Target: a putative two-component response regulator from Sphingomonas.

Target sequence: MSCTDVVKLLDGLRVLVVEDEPLIGMAVEEAIRDAGGLAEHVDSDRAAYSRLQDGARTLDALIVDVNLGEGTTGFDVARFARRLNARLPVVYLSGGPEEWATWFGVDDATFLAKPVTDAELVQTIARLSGREDGPPCQMPHPA

Starting minibinder: QSIDAFFKKQAKAIEKILKKHGLDLDVKKMTAKEVFKEASSQLSEQDMFKIMREIIREYNKSQ

Every structure and binding effect here is computed, not measured.

## Trial 1

Q: Do the binder changes I3E in helix 1 and F49M and R53D in helix 3 compromise binding?

A: Yes, predicted binding is compromised, so the starting design remains the baseline. There, I3 rests against target P97, E99, W100 and W103, F49 against F75, D76 and R79, and R53 forms a salt bridge with D76. The variant cannot be placed reliably. Its new acids may repel target E99 and D76.

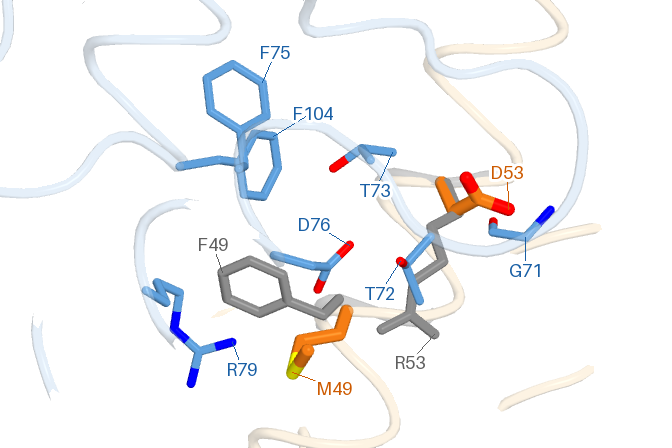
F49M and R53D, overlaid on the baseline pose near target F75, D76 and R79, with old side chains gray, new ones orange and target residues blue. The close-ups each come from a single predicted structure, whose polar contacts are dashed; a bond that most other predictions lack is treated as absent in the text.

## Trial 2

Q: Is F49L with M52K, both in helix 3, favorable or unfavorable for binding?

A: Unfavorable, the prediction says, and neither is kept. Binder M52 normally lies against target T73, F75 and F104, sharing F75 with binder F49. No dependable arrangement emerges for the variant, though burying a charged lysine among those rings could be costly.

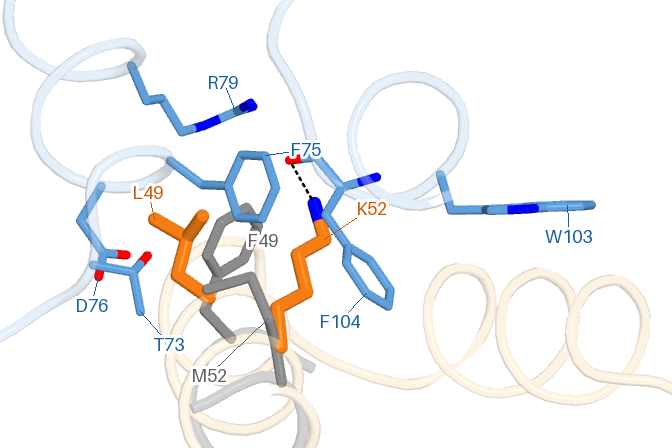
M52K and F49L beside target T73, F75, R79 and F104.

## Trial 3

Q: Does F36T in helix 2, with I56L and R57L in helix 3, raise binding?

A: It doesn't; it lowers predicted binding, and the baseline stands. Binder F36 covers target W103 and F104, I56 meets F75 and W100, and R57 only grazes E70 and G71. The new contacts are uncertain, but a small, polar threonine may cover the aromatic patch poorly.

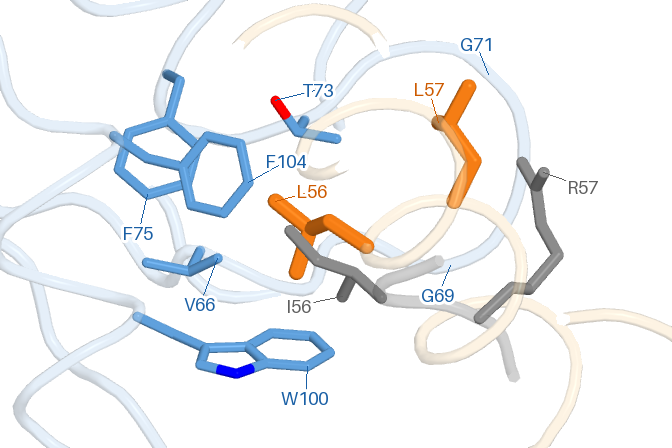
I56L and R57L near target G71, F75 and W100.

## Trial 4

Q: Do F36Y and R57Q compromise recognition of the target?

A: No, modelled recognition is essentially unaffected, and the baseline stays. Binder Y36 retains an aromatic ring against target W103 and F104. Q57 gives up a faint contact with the target's E70–G71 loop, which seems to matter little.

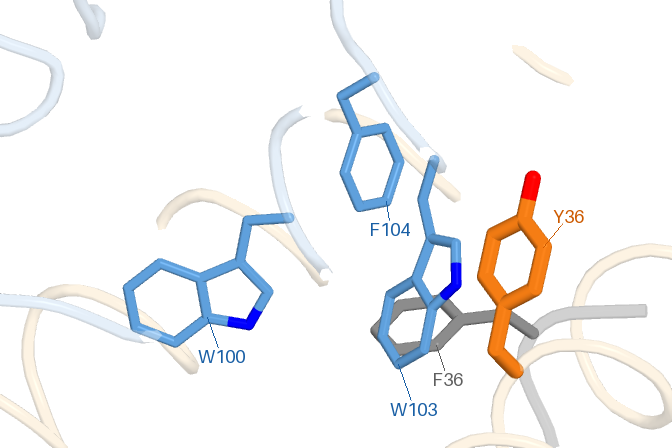
F36Y beside target W100, W103 and F104.

## Trial 5

Q: Which binds more strongly, the baseline or a variant with F49W and I56G?

A: The baseline is predicted to, and is retained. The variant's position is unresolved. Glycine removes the side chain that meets target F75 and W100 and may loosen helix 3, while tryptophan adds bulk near target R79. Either could be responsible.

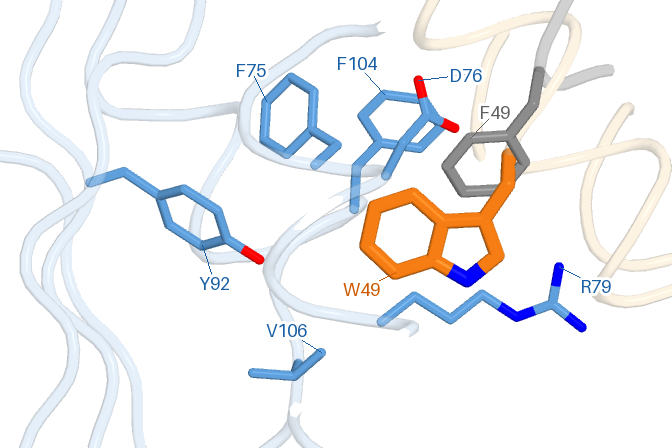
F49W near target F75, D76, R79 and F104.

## Trial 6

Q: With I3A in helix 1, does the binder hold onto the target as well as before?

A: Yes, and even better by prediction, so I3A enters the baseline. Alanine keeps isoleucine's contacts with target P97 and E99 but releases W100 and W103, while binder F6 now settles against W100. The smaller side chain may make room for that aromatic pairing.

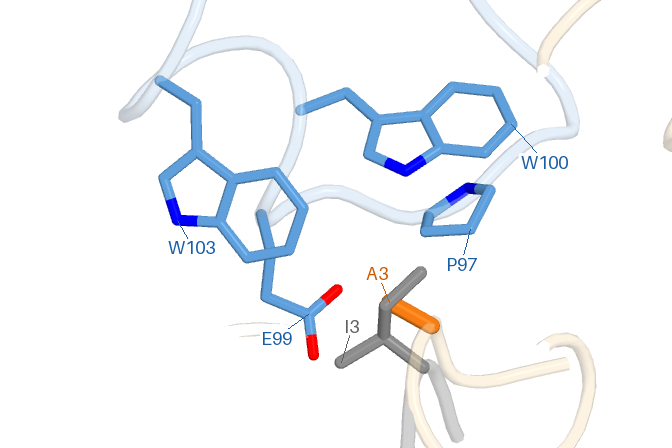
I3A beside target P97, E99, W100 and W103.

## Trial 7

Q: Can you tell whether F36M with R53M compromises binding?

A: It does, severely, in the prediction, and both are dropped. In the baseline, binder F36 meets target W103 and F104, while R53 leans on T73 and pairs with D76. The variant has no trustworthy placement, but uncharged methionine cannot preserve that salt bridge.

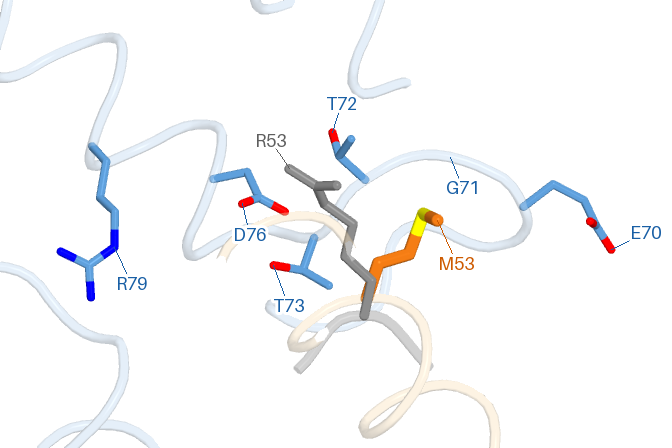
R53M near target T72, T73, D76 and R79.

## Trial 8

Q: Is R53I alone favorable or unfavorable for binding?

A: Strongly unfavorable, as computed, so arginine stays. The new contacts cannot be assigned, but this trial isolates binder position 53. Short, branched isoleucine has neither the reach nor the positive charge to pair with target D76, which probably explains the loss.

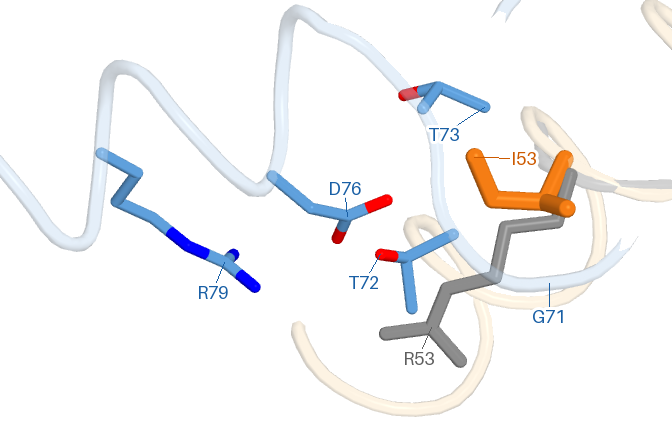
R53I, overlaid on the baseline pose near target T73, D76 and R79.

## Trial 9

Q: Do A32G and F36D in helix 2, together with R53A, raise binding?

A: They don't; predicted binding falls sharply, and none is kept. Binder A32 and F36 normally lie on the target's W103–F104 patch, where glycine offers little surface and aspartate an ill-suited charge. Alanine cannot bridge to target D76. With no reliable structure, all three changes remain suspects.

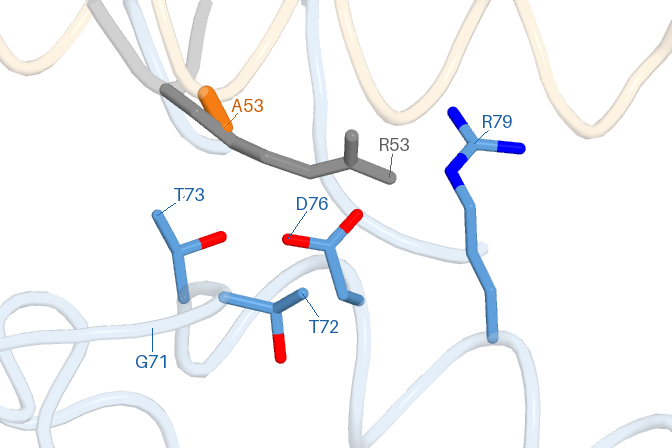
R53A near target T72, T73 and D76.

## Trial 10

Q: Does K61R, near the end of helix 3, compromise recognition?

A: No, predicted recognition is about the same, and the baseline keeps lysine. Neither positively charged side chain engages the target steadily. Binder I56 picks up target V66, without evident benefit.

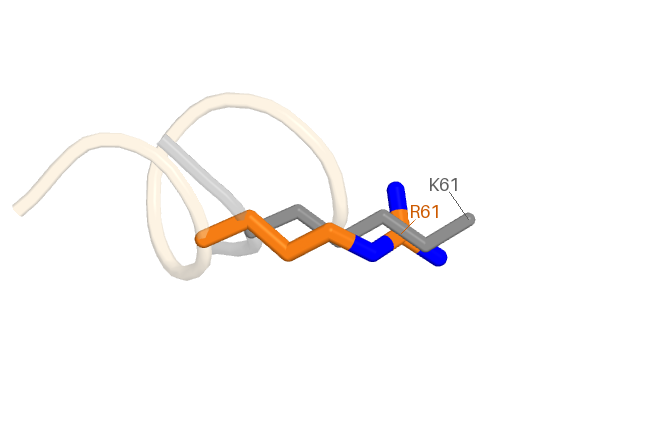
K61R, with no target residue close enough to draw.

## Trial 11

Q: How does K33F in helix 2, with F49H and N60K in helix 3, rank against the baseline?

A: The baseline is expected to bind more strongly, and stays. Binder F33 sits more fully on target W103, and H49 hydrogen-bonds to R79 but leaves F75. K60 loses asparagine's hydrogen bond to target N67 and merely brushes D20 and G69.

Packing also shifts: target W100 gains binder F7 and F36 but loses I56, and binder A32 leaves target W103. The losses apparently outweigh the gains.

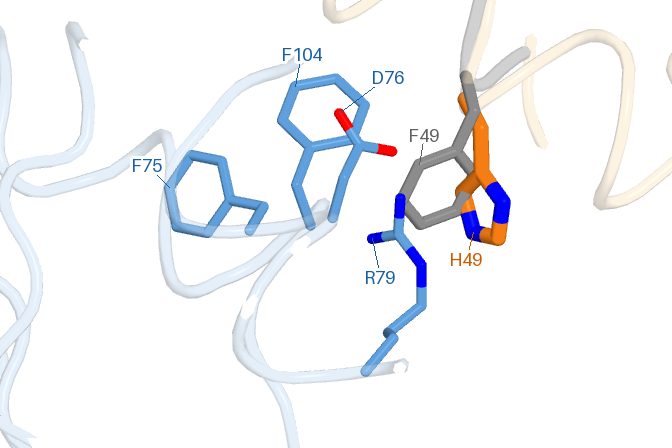
F49H beside target F75, D76 and R79.

## Trial 12

Q: With F49N and I55L in helix 3, does the binder still hold on as well?

A: Yes, and far better in the prediction; both join the baseline. Binder N49 gives up packing against target F75 and R79, only skimming the latter. Whereas I55 grazes target W100, L55 rests on F104. Binder I56 gains target V66, while M48 loses F104 and M52 loses T73.

Leucine's different branching may fit better, and a small amide may suit the charged surroundings of target R79, but the contacts do not clearly explain so large a gain.

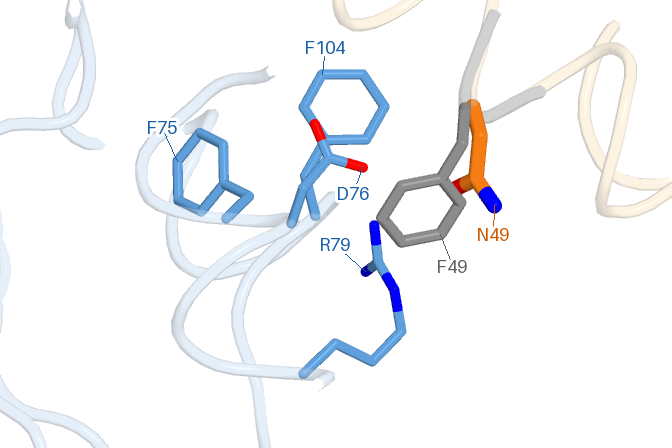
F49N near target F75, D76 and R79.

## Trial 13

Q: Do A3H and F7A in helix 1, plus N60Q, compromise binding?

A: Yes, predicted binding suffers greatly, and the baseline stands. Binder A3 fits against target P97 and E99, F7 against W103, and N60 hydrogen-bonds to N67. Where the variant sits is unclear. Histidine may crowd its site, alanine removes a ring, and glutamine may overshoot its partner.

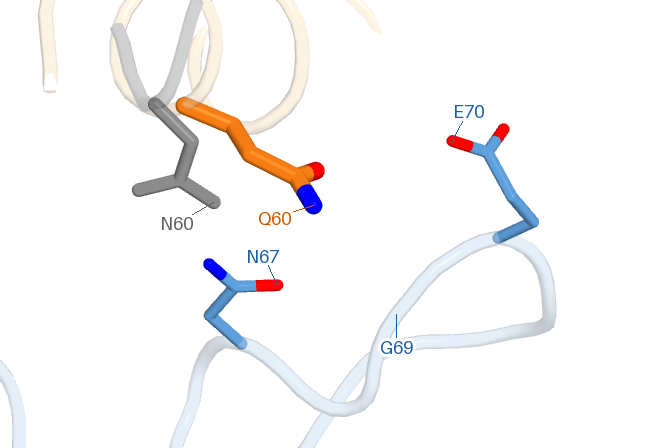
N60Q near target N67, G69 and E70.

## Trial 14

Q: Is F36M with M52Q favorable or unfavorable for binding?

A: Favorable, by prediction, and both carry forward. Binder M36 covers target W103 and F104 as phenylalanine does. Q52 preserves packing against target F75 and F104 and adds hydrogen bonds to T73 and D76. Elsewhere, binder A3 gains target W103, and Y59 loses a hydrogen bond to the G95 backbone.

Glutamine plausibly suits this border between aromatic and polar surface, though neither change is tested alone. The tolerance of F36M here also points to R53M as the likely problem in trial 7.

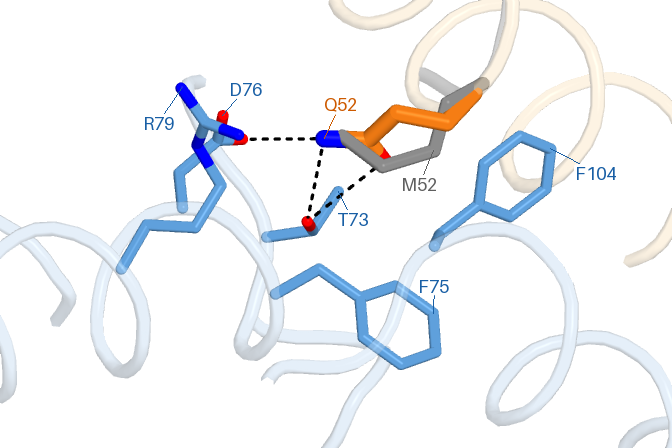
M52Q beside target T73, F75, D76 and F104.

## Trial 15

Q: Does K33D in helix 2, with M48Y and K61R in helix 3, raise binding?

A: It does in the model, and all three enter the baseline. Binder K33 and M48 hardly reach the target, whereas D33 hydrogen-bonds to target W103, and Y48 bonds to the W103 backbone while lying against F104. Binder Q52 adds packing against target T73, though L55 leaves F104.

The new hydrogen bonds probably help, but their contributions cannot be separated. Binder R61 still makes no lasting contact and, given trial 10, is probably a passenger.

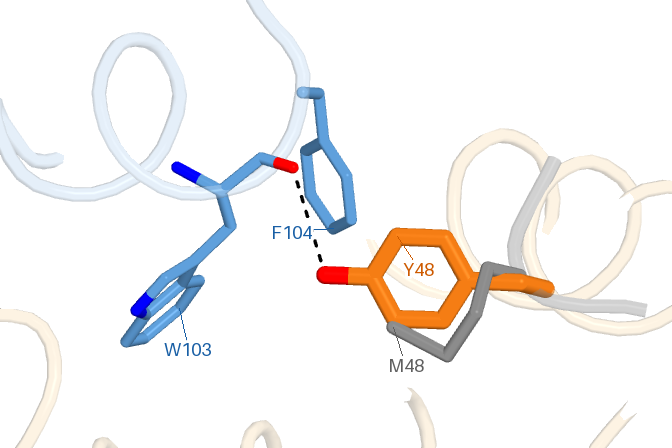
M48Y beside target W103 and F104.

## Trial 16

Q: Do D33E and the reversions N49F and L55I compromise recognition?

A: Yes, predicted recognition is compromised, and the baseline remains. The longer binder E33 loses the hydrogen bond to target W103, suggesting that reach matters as well as charge. F49 replaces the hydrogen bond that N49 now makes to target R79 with simple packing. I55 only grazes target W100, where L55 now rests. Binder Q52 also stops packing against target T73 and F75.

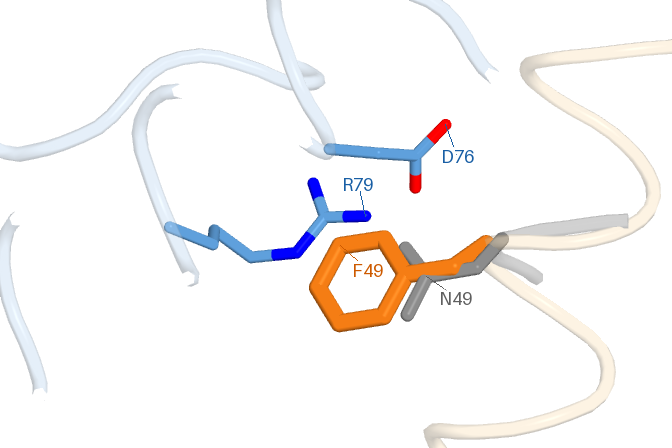
N49F near target D76 and R79.

## Trial 17

Q: Which binds the target more strongly, R53L or the baseline?

A: The baseline, by a wide predicted margin, so R53 is retained. Arginine lies along target T72 and pairs with D76, despite the nearby positive R79. Leucine instead meets target V66, N67 and T73, while binder N49 and Q52 lose their hydrogen bonds to R79 and D76, respectively. The salt bridge seems to position its polar neighbors in a way that nonpolar contact cannot.

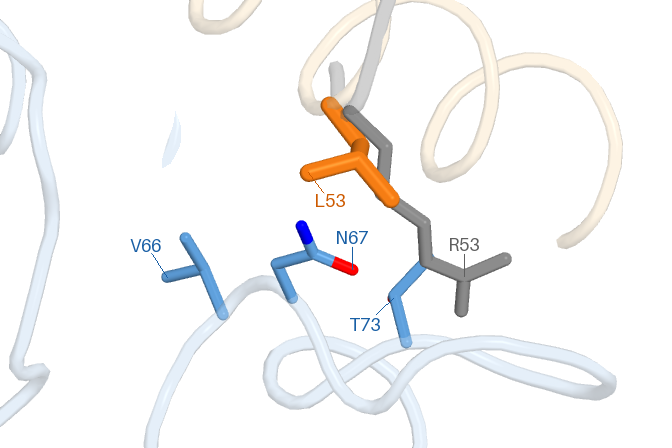
R53L near target V66, N67 and T73, with the old binder overlaid on the new pose.

## What the target wants

The best design is the baseline from trial 15, predicted to bind far better than the start, with a confidently modelled interface. It carries I3A, K33D, F36M, M48Y, F49N, M52Q, I55L and K61R.

Final sequence: QSADAFFKKQAKAIEKILKKHGLDLDVKKMTADEVMKEASSQLSEQDYNKIQRELIREYNRSQ

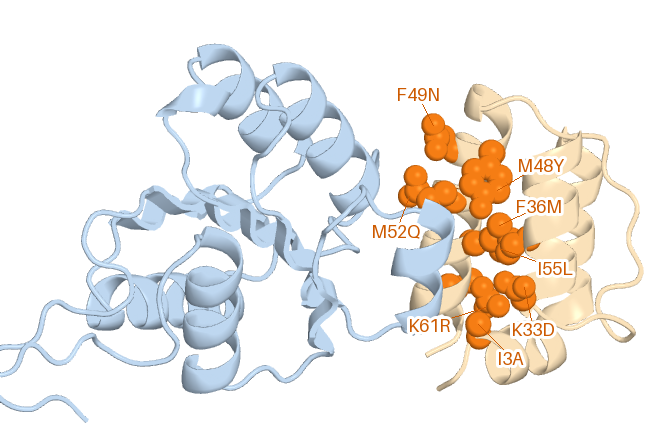
The final complex, with the target pale blue, the binder pale orange and side chains that differ from the start as orange spheres.

The predictions favor nonpolar cover for the target's aromatic F75, W100, W103 and F104, supplied by binder F6, F7, A32, M36, Y48, L55, I56 and Y59. Binder position 36 accepts phenylalanine, tyrosine or methionine, while position 3 does best with a small alanine.

Around that core, they favor well-placed polar groups. The clearest is binder R53, paired with target D76: every variant replacing it fares worse. Hydrogen bonds join binder Q52 to target T73 and D76, N49 to R79, N60 to N67, and D33 and Y48 to W103, although the evidence for these comes from combined changes. Binder positions 57 and 61 appear to matter little.

The predictions argue against trading the salt bridge for hydrophobic contact. More tentatively, they discourage charge at binder positions 3, 36 and 52, stripping the side chains at 7 and 56, and lengthening the hydrogen-bonding residues at 33 and 60.